# Fitting a nanobody to a helix-and-loop surface of YhbY

The site on YhbY, a bacterial RNA-binding protein involved in ribosome assembly, posed a problem of mixed chemistry. Its helices and neighbouring loop set leucine and alanine among acids, amides and arginines, so a binder had to cover nonpolar surface while accommodating polar groups that water already satisfied. All structures and outcomes here came from computation, and no affinity was measured.

Target sequence: MTLSPQQKRELKKLAHHLKPVVMVGQHGLRESVQDEIGIALDSHELIKVKLAGADKADREQLSEAIASRQNADLVQIIGRVAIFYRPNPDKKKNRIVV

Starting nanobody: EVQLVESGGGLVQPGGSLRLSCAASGFTVSDYIIGWFRQAPGQEREFVALIIDKFNFIDYSDSAKGRFTISRDNAKNTVYLQMNSLKPEDTGVYFCAAGQNYKGYFRPESLDYWGQGTQVTVSS

This is the structural model for those sequences.
Amino acid sequence: MTLSPQQKRELKKLAHHLKPVVMVGQHGLRESVQDEIGIALDSHELIKVKLAGADKADREQLSEAIASRQNADLVQIIGRVAIFYRPNPDKKKNRIVV
Amino acid sequence: EVQLVESGGGLVQPGGSLRLSCAASGFTVSDYIIGWFRQAPGQEREFVALIIDKFNFIDYSDSAKGRFTISRDNAKNTVYLQMNSLKPEDTGVYFCAAGQNYKGYFRPESLDYWGQGTQVTVSS
Repeated sequence: MTLSPQQKRELKKLAHHLKPVVMVGQHGLRESVQDEIGIALDSHELIKVKLAGADKADREQLSEAIASRQNADLVQIIGRVAIFYRPNPDKKKNRIVV
Repeated sequence: EVQLVESGGGLVQPGGSLRLSCAASGFTVSDYIIGWFRQAPGQEREFVALIIDKFNFIDYSDSAKGRFTISRDNAKNTVYLQMNSLKPEDTGVYFCAAGQNYKGYFRPESLDYWGQGTQVTVSS
């Protein structure tokens, strides 16, 4: 459940060229946004989420709330983008192994 | 001084409904995580529901989903828990709690302030 420093480095490398697939806007973490994040994690295991309109302290708190709700690991926050990892054992192909 | 005061508990038959209130003073509910926890005799407090108004975020335990609804009235600085389709296993003392620790918010030790609790008894 807790990623090692080595695991985080590998996930950061894998995430480098990814584009954000979900945006958290002024309406925050409404159920539809949380559902979208969950579906994206099921499909991709490693995703970027754009945190529009929040200052740095809020971005950290938003990211921790997302990670807790989704039972996912927060890999990194870069600017207004947060990177999350949640392995999906039921995924048939393209599973990330770290 | 921070205070949380729960009300609305009582005795109800299975299938019934109750609405719990949590009146806050000493802070603004929209600035904090506000949640409901419950404790049955001989058991640990367990997460039921929470709201983080600043982020438009609401979360429920698996047992609460579909039956309970958390909401707030910022003008009254009050959070509510509407409990429908109540079951005997919902019996316990319901506590309102507040904090700013978003990691692990479903754990009682993550919340800083607690009310005194209100008893909910679901009995046939």

Numbering runs sequentially along each chain and follows no antibody scheme. The nanobody met the target through CDR2 and CDR3. Each candidate carried one nanobody mutation and was compared with the current lead, which at first was the starting design.

## 1. Phe55Met

Phe55, in CDR2, lay against target Leu29, Asp58, Gln61 and Leu62, and shared a backbone hydrogen bond with that Leu29. Methionine here was expected to reduce affinity sharply. The candidate could not be placed reliably on the target, which suggested that a flexible hydrophobic chain was a poor substitute for a broad, rigid ring.

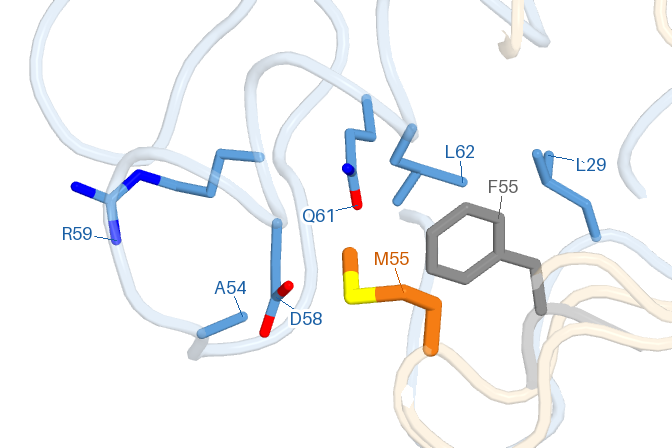
Phe55Met is shown with the old side chain in gray, the new one in orange, and target residues including Leu29, Asp58, Gln61 and Leu62 in blue. Only one of the repeated predictions is pictured each time, with dashes for its possible hydrogen bonds; only those that persist from model to model count as bonds in the text.

## 2. Tyr102Leu

In CDR3, Tyr102 rested on target Glu64. With leucine, predicted affinity stayed about the same, and the mutation was not kept. Leu102 touched target Gln61 and Ala65, and its backbone hydrogen-bonded to that glutamine, so one set of helix contacts may simply have been traded for another.

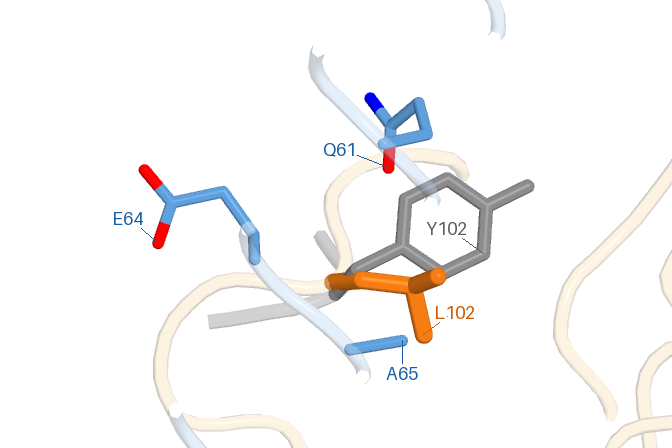
Tyr102Leu is shown beside target Gln61, Glu64 and Ala65.

## 3. Gly104Lys

Gly104, also in CDR3, made a backbone hydrogen bond to target Ser68. Lysine was expected to enhance affinity, and this candidate became the current lead.

Lys104 kept the same bond, and the gains appeared elsewhere: nanobody Lys54 hydrogen-bonded to target Gln61, while nanobody Tyr105 met target Ala65 and bonded to the backbone of target Arg69. Replacing a flexible glycine may have favored a loop shape that presented its neighbours better.

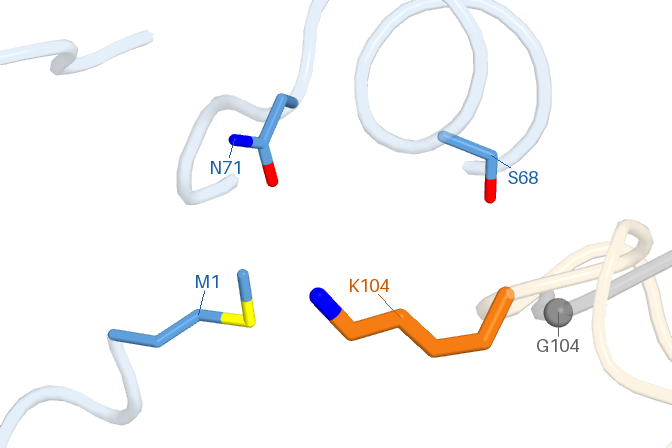
Gly104Lys is shown with target Met1, Ser68 and Asn71.

## 4. Arg107Phe

Arg107 of CDR3 had no persistent contact with the target. Changing it to phenylalanine was expected to reduce affinity.

Phe107 had no steady partner either, but the interface shifted. Nanobody Asn56, Phe57 and Gln100 gained contacts with target His27, Ala65 and Gln61, respectively, while nanobody Lys54, Phe57 and Asp59 lost contacts with target Gln61, Gln34 and Arg69. The effect was presumably indirect, and these exchanges did not clearly explain it.

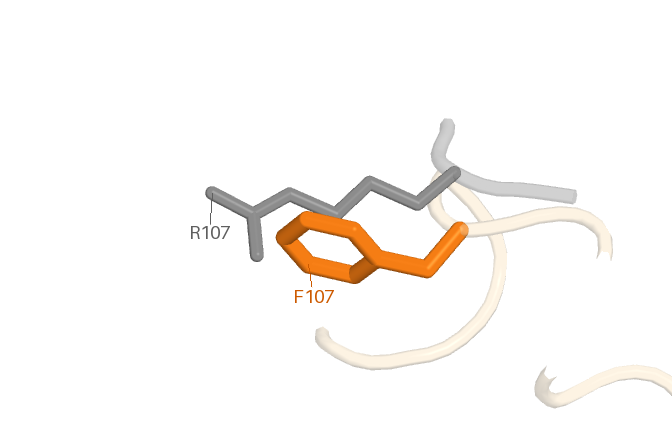
Arg107Phe is shown with the old binder superimposed on the new pose and no target residue near enough to draw.

## 5. Phe57Lys

The ring of Phe57, in CDR2, sat against target Leu29, Gln34 and Arg69. Lysine was expected to reduce affinity greatly, and no dependable binding arrangement emerged. A positive charge was probably unwelcome between a nonpolar leucine and an arginine of like charge.

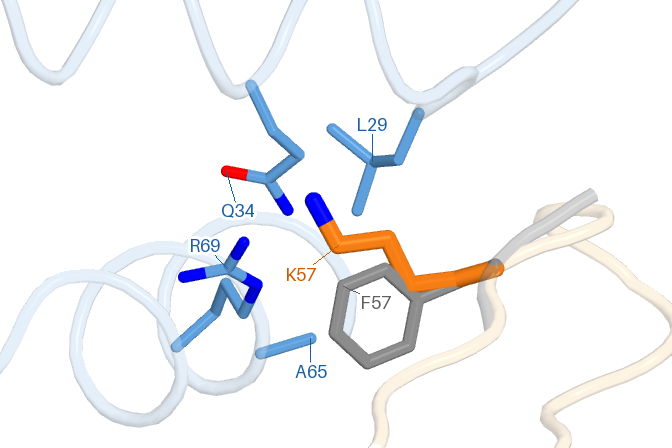
Phe57Lys is overlaid on the earlier design's pose, among target Leu29, Gln34, Ala65 and Arg69.

## 6. Asp31Ser

Asp31 lay in CDR1, without a steady target partner. Serine left expected affinity essentially unchanged, and the current lead stood. Ser31 likewise made no lasting contact; elsewhere, nanobody Phe57 picked up target Ala65 and nanobody Lys54 lost its bond to target Gln61. The position appeared peripheral.

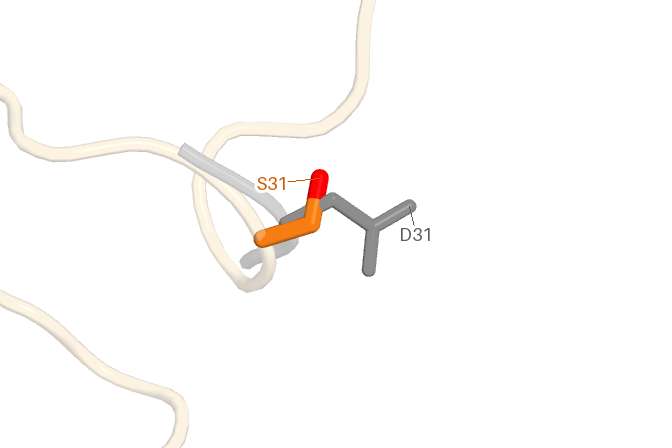
Asp31Ser is shown with no target residue close enough to appear.

## 7. Asn56Phe

Asn56, in CDR2, hydrogen-bonded to the backbone of His27 in the target loop. Phenylalanine was predicted to bind about as well and was not retained. Its ring leaned on that histidine instead, and the added packing may have offset the missing hydrogen bond.

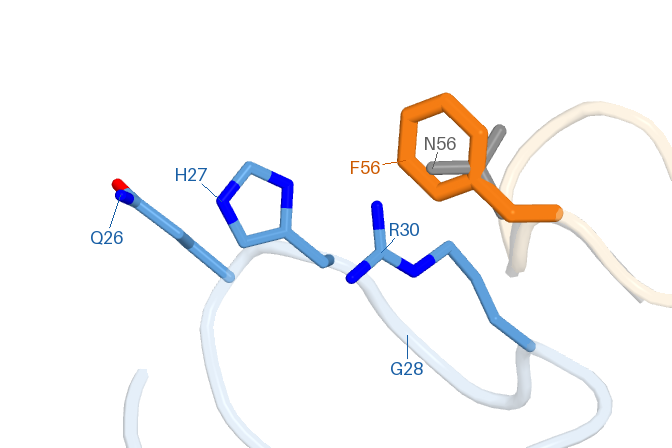
Asn56Phe is shown next to target Gln26, His27, Gly28 and Arg30.

## 8. Phe55Val

In the current lead, Phe55 contacted target Asp58, Gln61 and Leu62, with its backbone bonded to that of target Leu29. Valine was expected to reduce affinity by a wide margin. No convincing complex formed in the model, perhaps because this short, branched side chain could not span the space between the target's loop and helix.

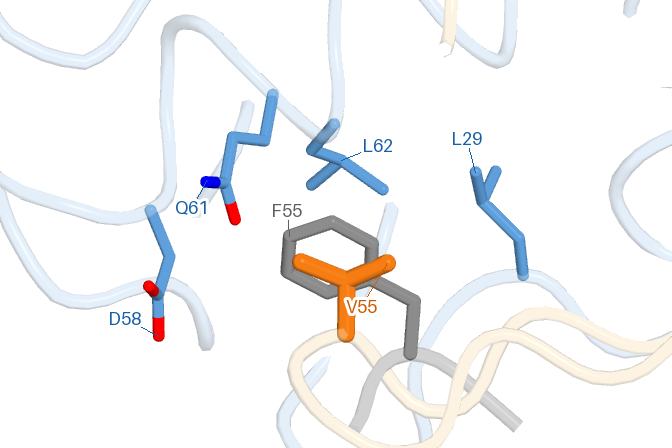
Phe55Val is shown with target Leu29, Asp58, Gln61 and Leu62.

## 9. Lys104Arg

Lys104 engaged target Ser68 through its backbone. Arginine made no appreciable difference to predicted affinity, so lysine stayed. Arg104 preserved the hydrogen bond, consistent with a role for backbone shape, although a contribution from the positive charge common to both residues could not be excluded.

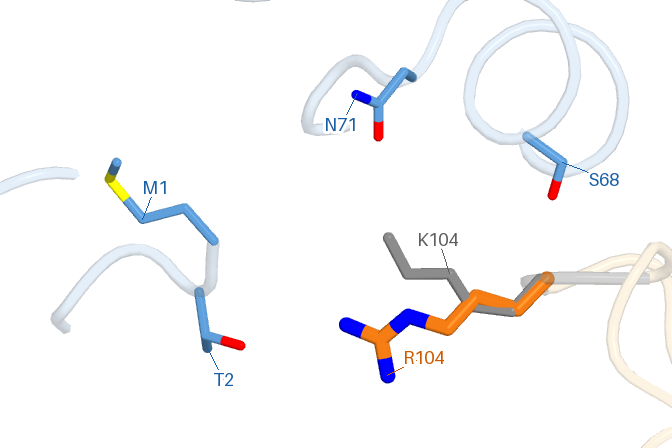
Lys104Arg is shown near target Met1, Thr2, Ser68 and Asn71.

## 10. Lys54Val

Lys54 of CDR2 formed a salt bridge with target Asp58 and a hydrogen bond with target Gln61. A steep reduction in affinity was expected with valine, and the candidate's position on the target was uncertain. Valine had neither the reach nor the charged amino group for those interactions, which likely accounted for the loss.

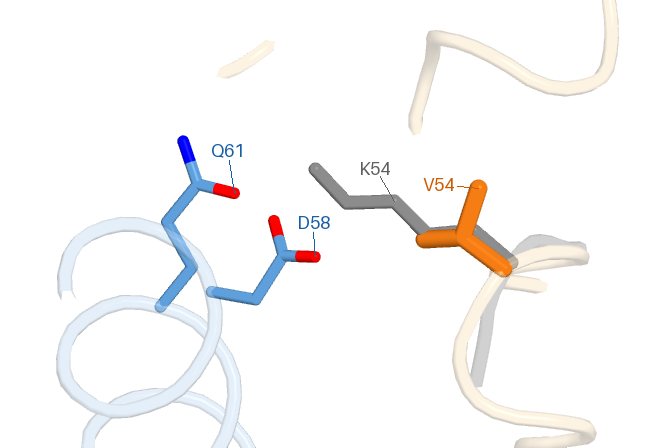
Lys54Val is shown opposite target Asp58 and Gln61.

## 11. Phe55Met

Methionine now replaced Phe55 in the presence of Lys104, removing the ring that touched target Asp58, Gln61 and Leu62. As before, the mutation was expected to reduce affinity severely, and it gave no trustworthy binding geometry. The improvement in CDR3 apparently could not make up for the missing ring.

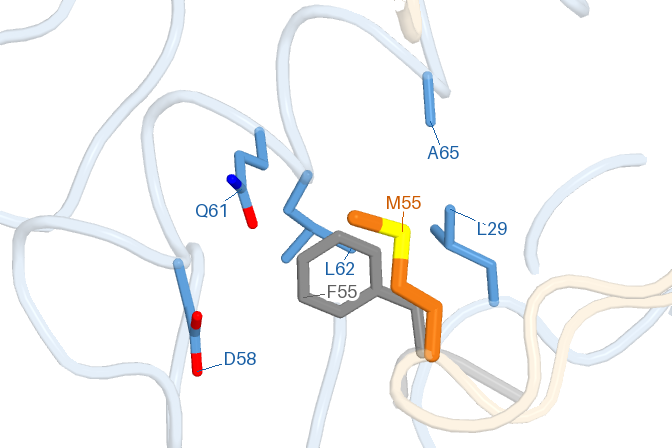
Phe55Met is shown among target Leu29, Asp58, Gln61, Leu62 and Ala65.

## 12. Asn56Glu

This mutation put an acid in place of the amide that bonded to the backbone of target His27. Affinity was expected to hold roughly level, and asparagine was retained. Glu56 lay along target Arg30 and formed a salt bridge with it, while nanobody Phe57 gained contact with target Ala65. The ion pair may only have repaid the lost bond and the cost of taking water from the charges.

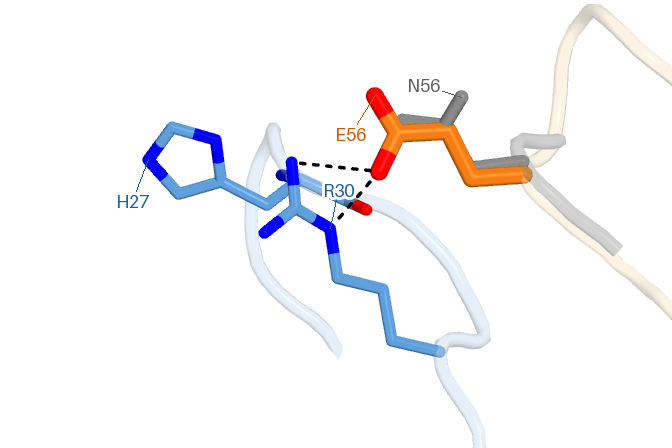
Asn56Glu is shown with target His27 and Arg30.

## 13. Asn56Tyr

Tyrosine was next to replace Asn56 and its hydrogen bond to target His27. Predicted affinity was much the same, leaving the current lead in place. Tyr56 rested against target His27 and Arg30, suggesting that this loop accepted packing and polar interactions on similar terms.

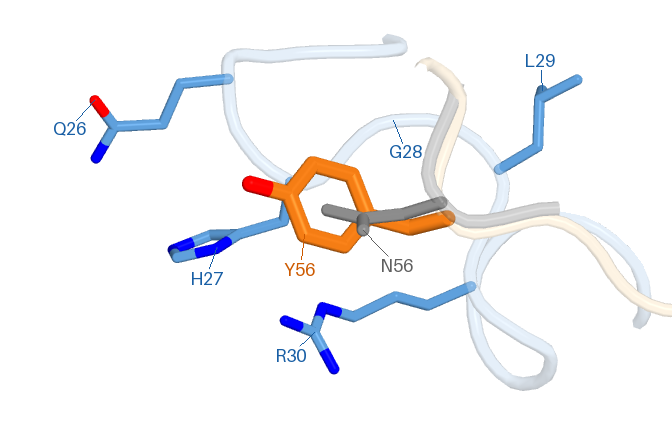
Asn56Tyr is shown alongside target residues Gln26 through Arg30.

## 14. Phe55Asn

Here a small amide replaced the phenyl ring lying on target Asp58, Gln61 and Leu62. The mutation was expected to reduce affinity drastically, and the modelled placement was too doubtful to assign contacts. Asparagine probably covered too little surface and was too polar for the neighbourhood of the target's leucines.

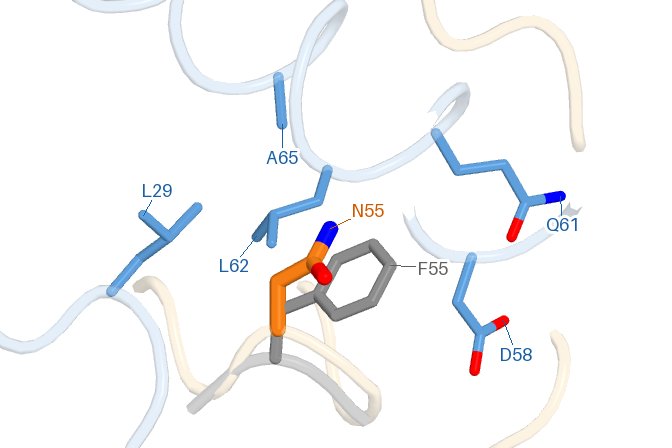
Phe55Asn is overlaid on the earlier design's pose, with target Leu29, Asp58, Gln61, Leu62 and Ala65.

## 15. Tyr102Arg

In the current lead, Tyr102 covered target Gln61 and Glu64, and its backbone bonded to target Ser68. Arginine was expected to reduce affinity.

Arg102 kept only the Gln61 contact. Nanobody Phe57 exchanged target Gln34 for Ala65, nanobody Ile58 bonded through its backbone to target Arg69, and nanobody Lys103 paired with target Glu60. However, nanobody Lys54 lost its bond to target Gln61, and nanobody Asp59 its salt bridge to target Arg69. Since leucine had been tolerated, albeit in the starting design, the position seemed to prefer uncharged packing.

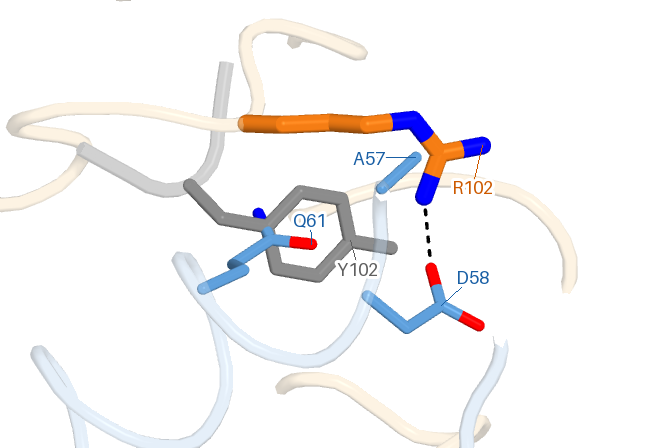
Tyr102Arg is shown near target Ala57, Asp58 and Gln61, with the old binder superimposed on the new pose.

## 16. Phe55Arg

Arginine took the place of Phe55, whose neighbours on the target helix were Asp58, Gln61 and Leu62. Expected affinity fell far below that of the current lead, and no reliable docking resulted. Although arginine could in principle have paired with the aspartate, its charged, flexible chain was presumably ill suited to the ring's nonpolar packing.

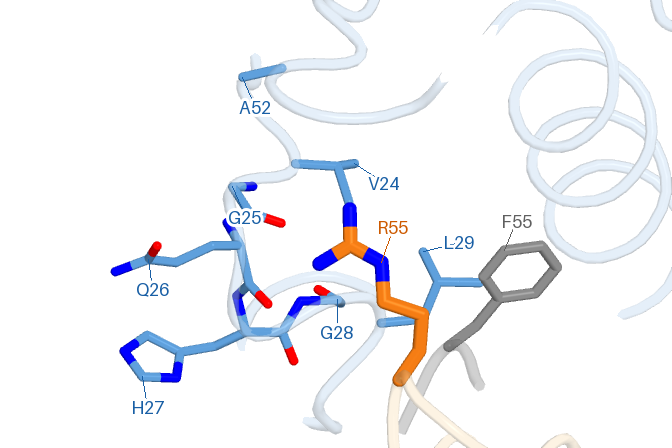
Phe55Arg is overlaid on the earlier design's pose, beside target Val24 through Leu29 and Ala52.

## 17. Phe57Leu

Phe57, which contacted target Leu29, Gln34 and Arg69, became leucine. This was expected to enhance affinity, and the candidate took over as the current lead, carrying Lys104 with it.

Leu57 kept target Leu29 and Arg69 and touched Ala65 in place of Gln34, while nanobody Phe55 regained its packing against target Leu29. A smaller side chain that remained nonpolar, unlike lysine, may have let CDR2 settle more snugly. Reaching Ala65 was unlikely to be the whole explanation, since Phe57 had done so in candidates that brought no improvement.

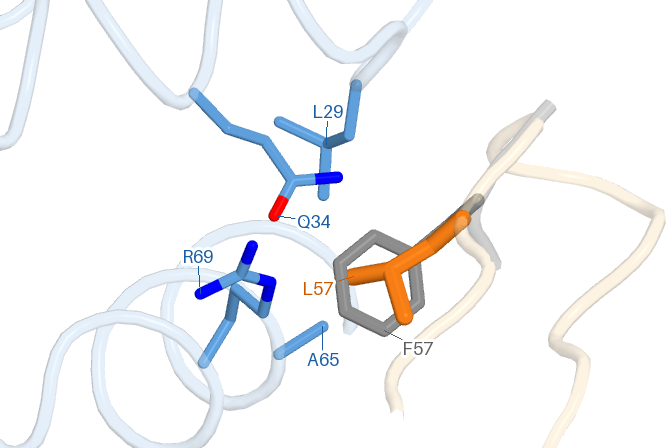
Phe57Leu is shown with target Leu29, Gln34, Ala65 and Arg69.

## 18. Phe55Arg

With Leu57 nearby, Phe55 lay against target Leu29, Asp58, Gln61 and Leu62. Arginine in this background was again expected to reduce affinity greatly, and it was rejected. The binding mode could not be established, suggesting that the adjusted CDR2 still depended on its aromatic ring.

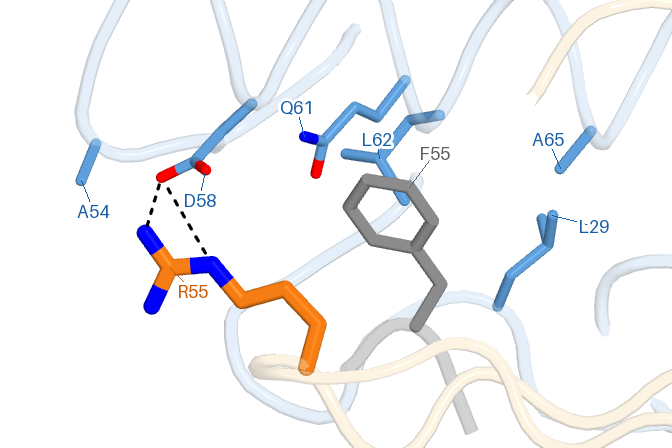
Phe55Arg is shown among target residues including Leu29, Asp58, Gln61 and Leu62.

## The resulting design and the target's preferences

The best candidate in the series was Gly104Lys/Phe57Leu. Together, these mutations were expected to enhance affinity greatly over the starting design, although confidence in the modelled interface was only moderate.

Final nanobody: EVQLVESGGGLVQPGGSLRLSCAASGFTVSDYIIGWFRQAPGQEREFVALIIDKFNLIDYSDSAKGRFTISRDNAKNTVYLQMNSLKPEDTGVYFCAAGQNYKKYFRPESLDYWGQGTQVTVSS

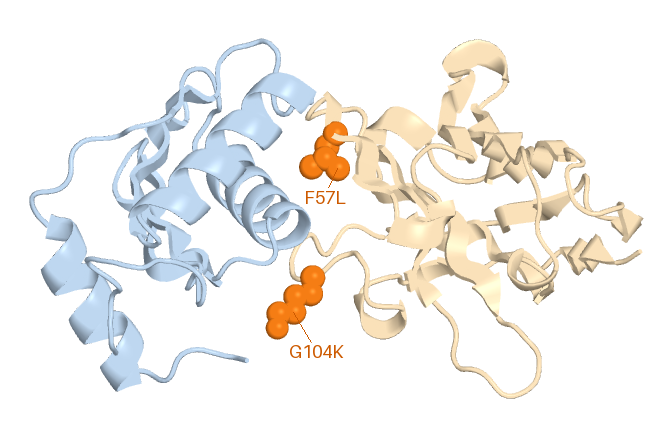
The whole final complex is shown with the target in pale blue, the binder in pale orange, and the Gly104Lys/Phe57Leu side chains as orange spheres.

The predictions favored an interface anchored by CDR2. Its core was phenylalanine at nanobody position 55, against target Leu29 and Leu62, flanked by lysine at 54 to pair with target Asp58 and a medium-sized hydrophobic residue, leucine, at 57. Nanobody Asp59 added a salt bridge to target Arg69, while position 56 accepted amide, acidic and aromatic side chains about equally.

In CDR3, they favored lysine or arginine over glycine at 104, and an uncharged packing residue such as tyrosine at 102. Nanobody Lys103, Tyr105 and Phe106 extended the contact along the target helix from Glu64 to Arg69, though, like Asp59, they were never varied.

The changes to avoid, by the same predictions, were valine at 54, positive charge at 57 or 102, and any of the nonaromatic replacements tried at 55, where other rings went untested. Arginine was also favored over phenylalanine at nanobody position 107, so a residue without a steady target contact was not necessarily free to change.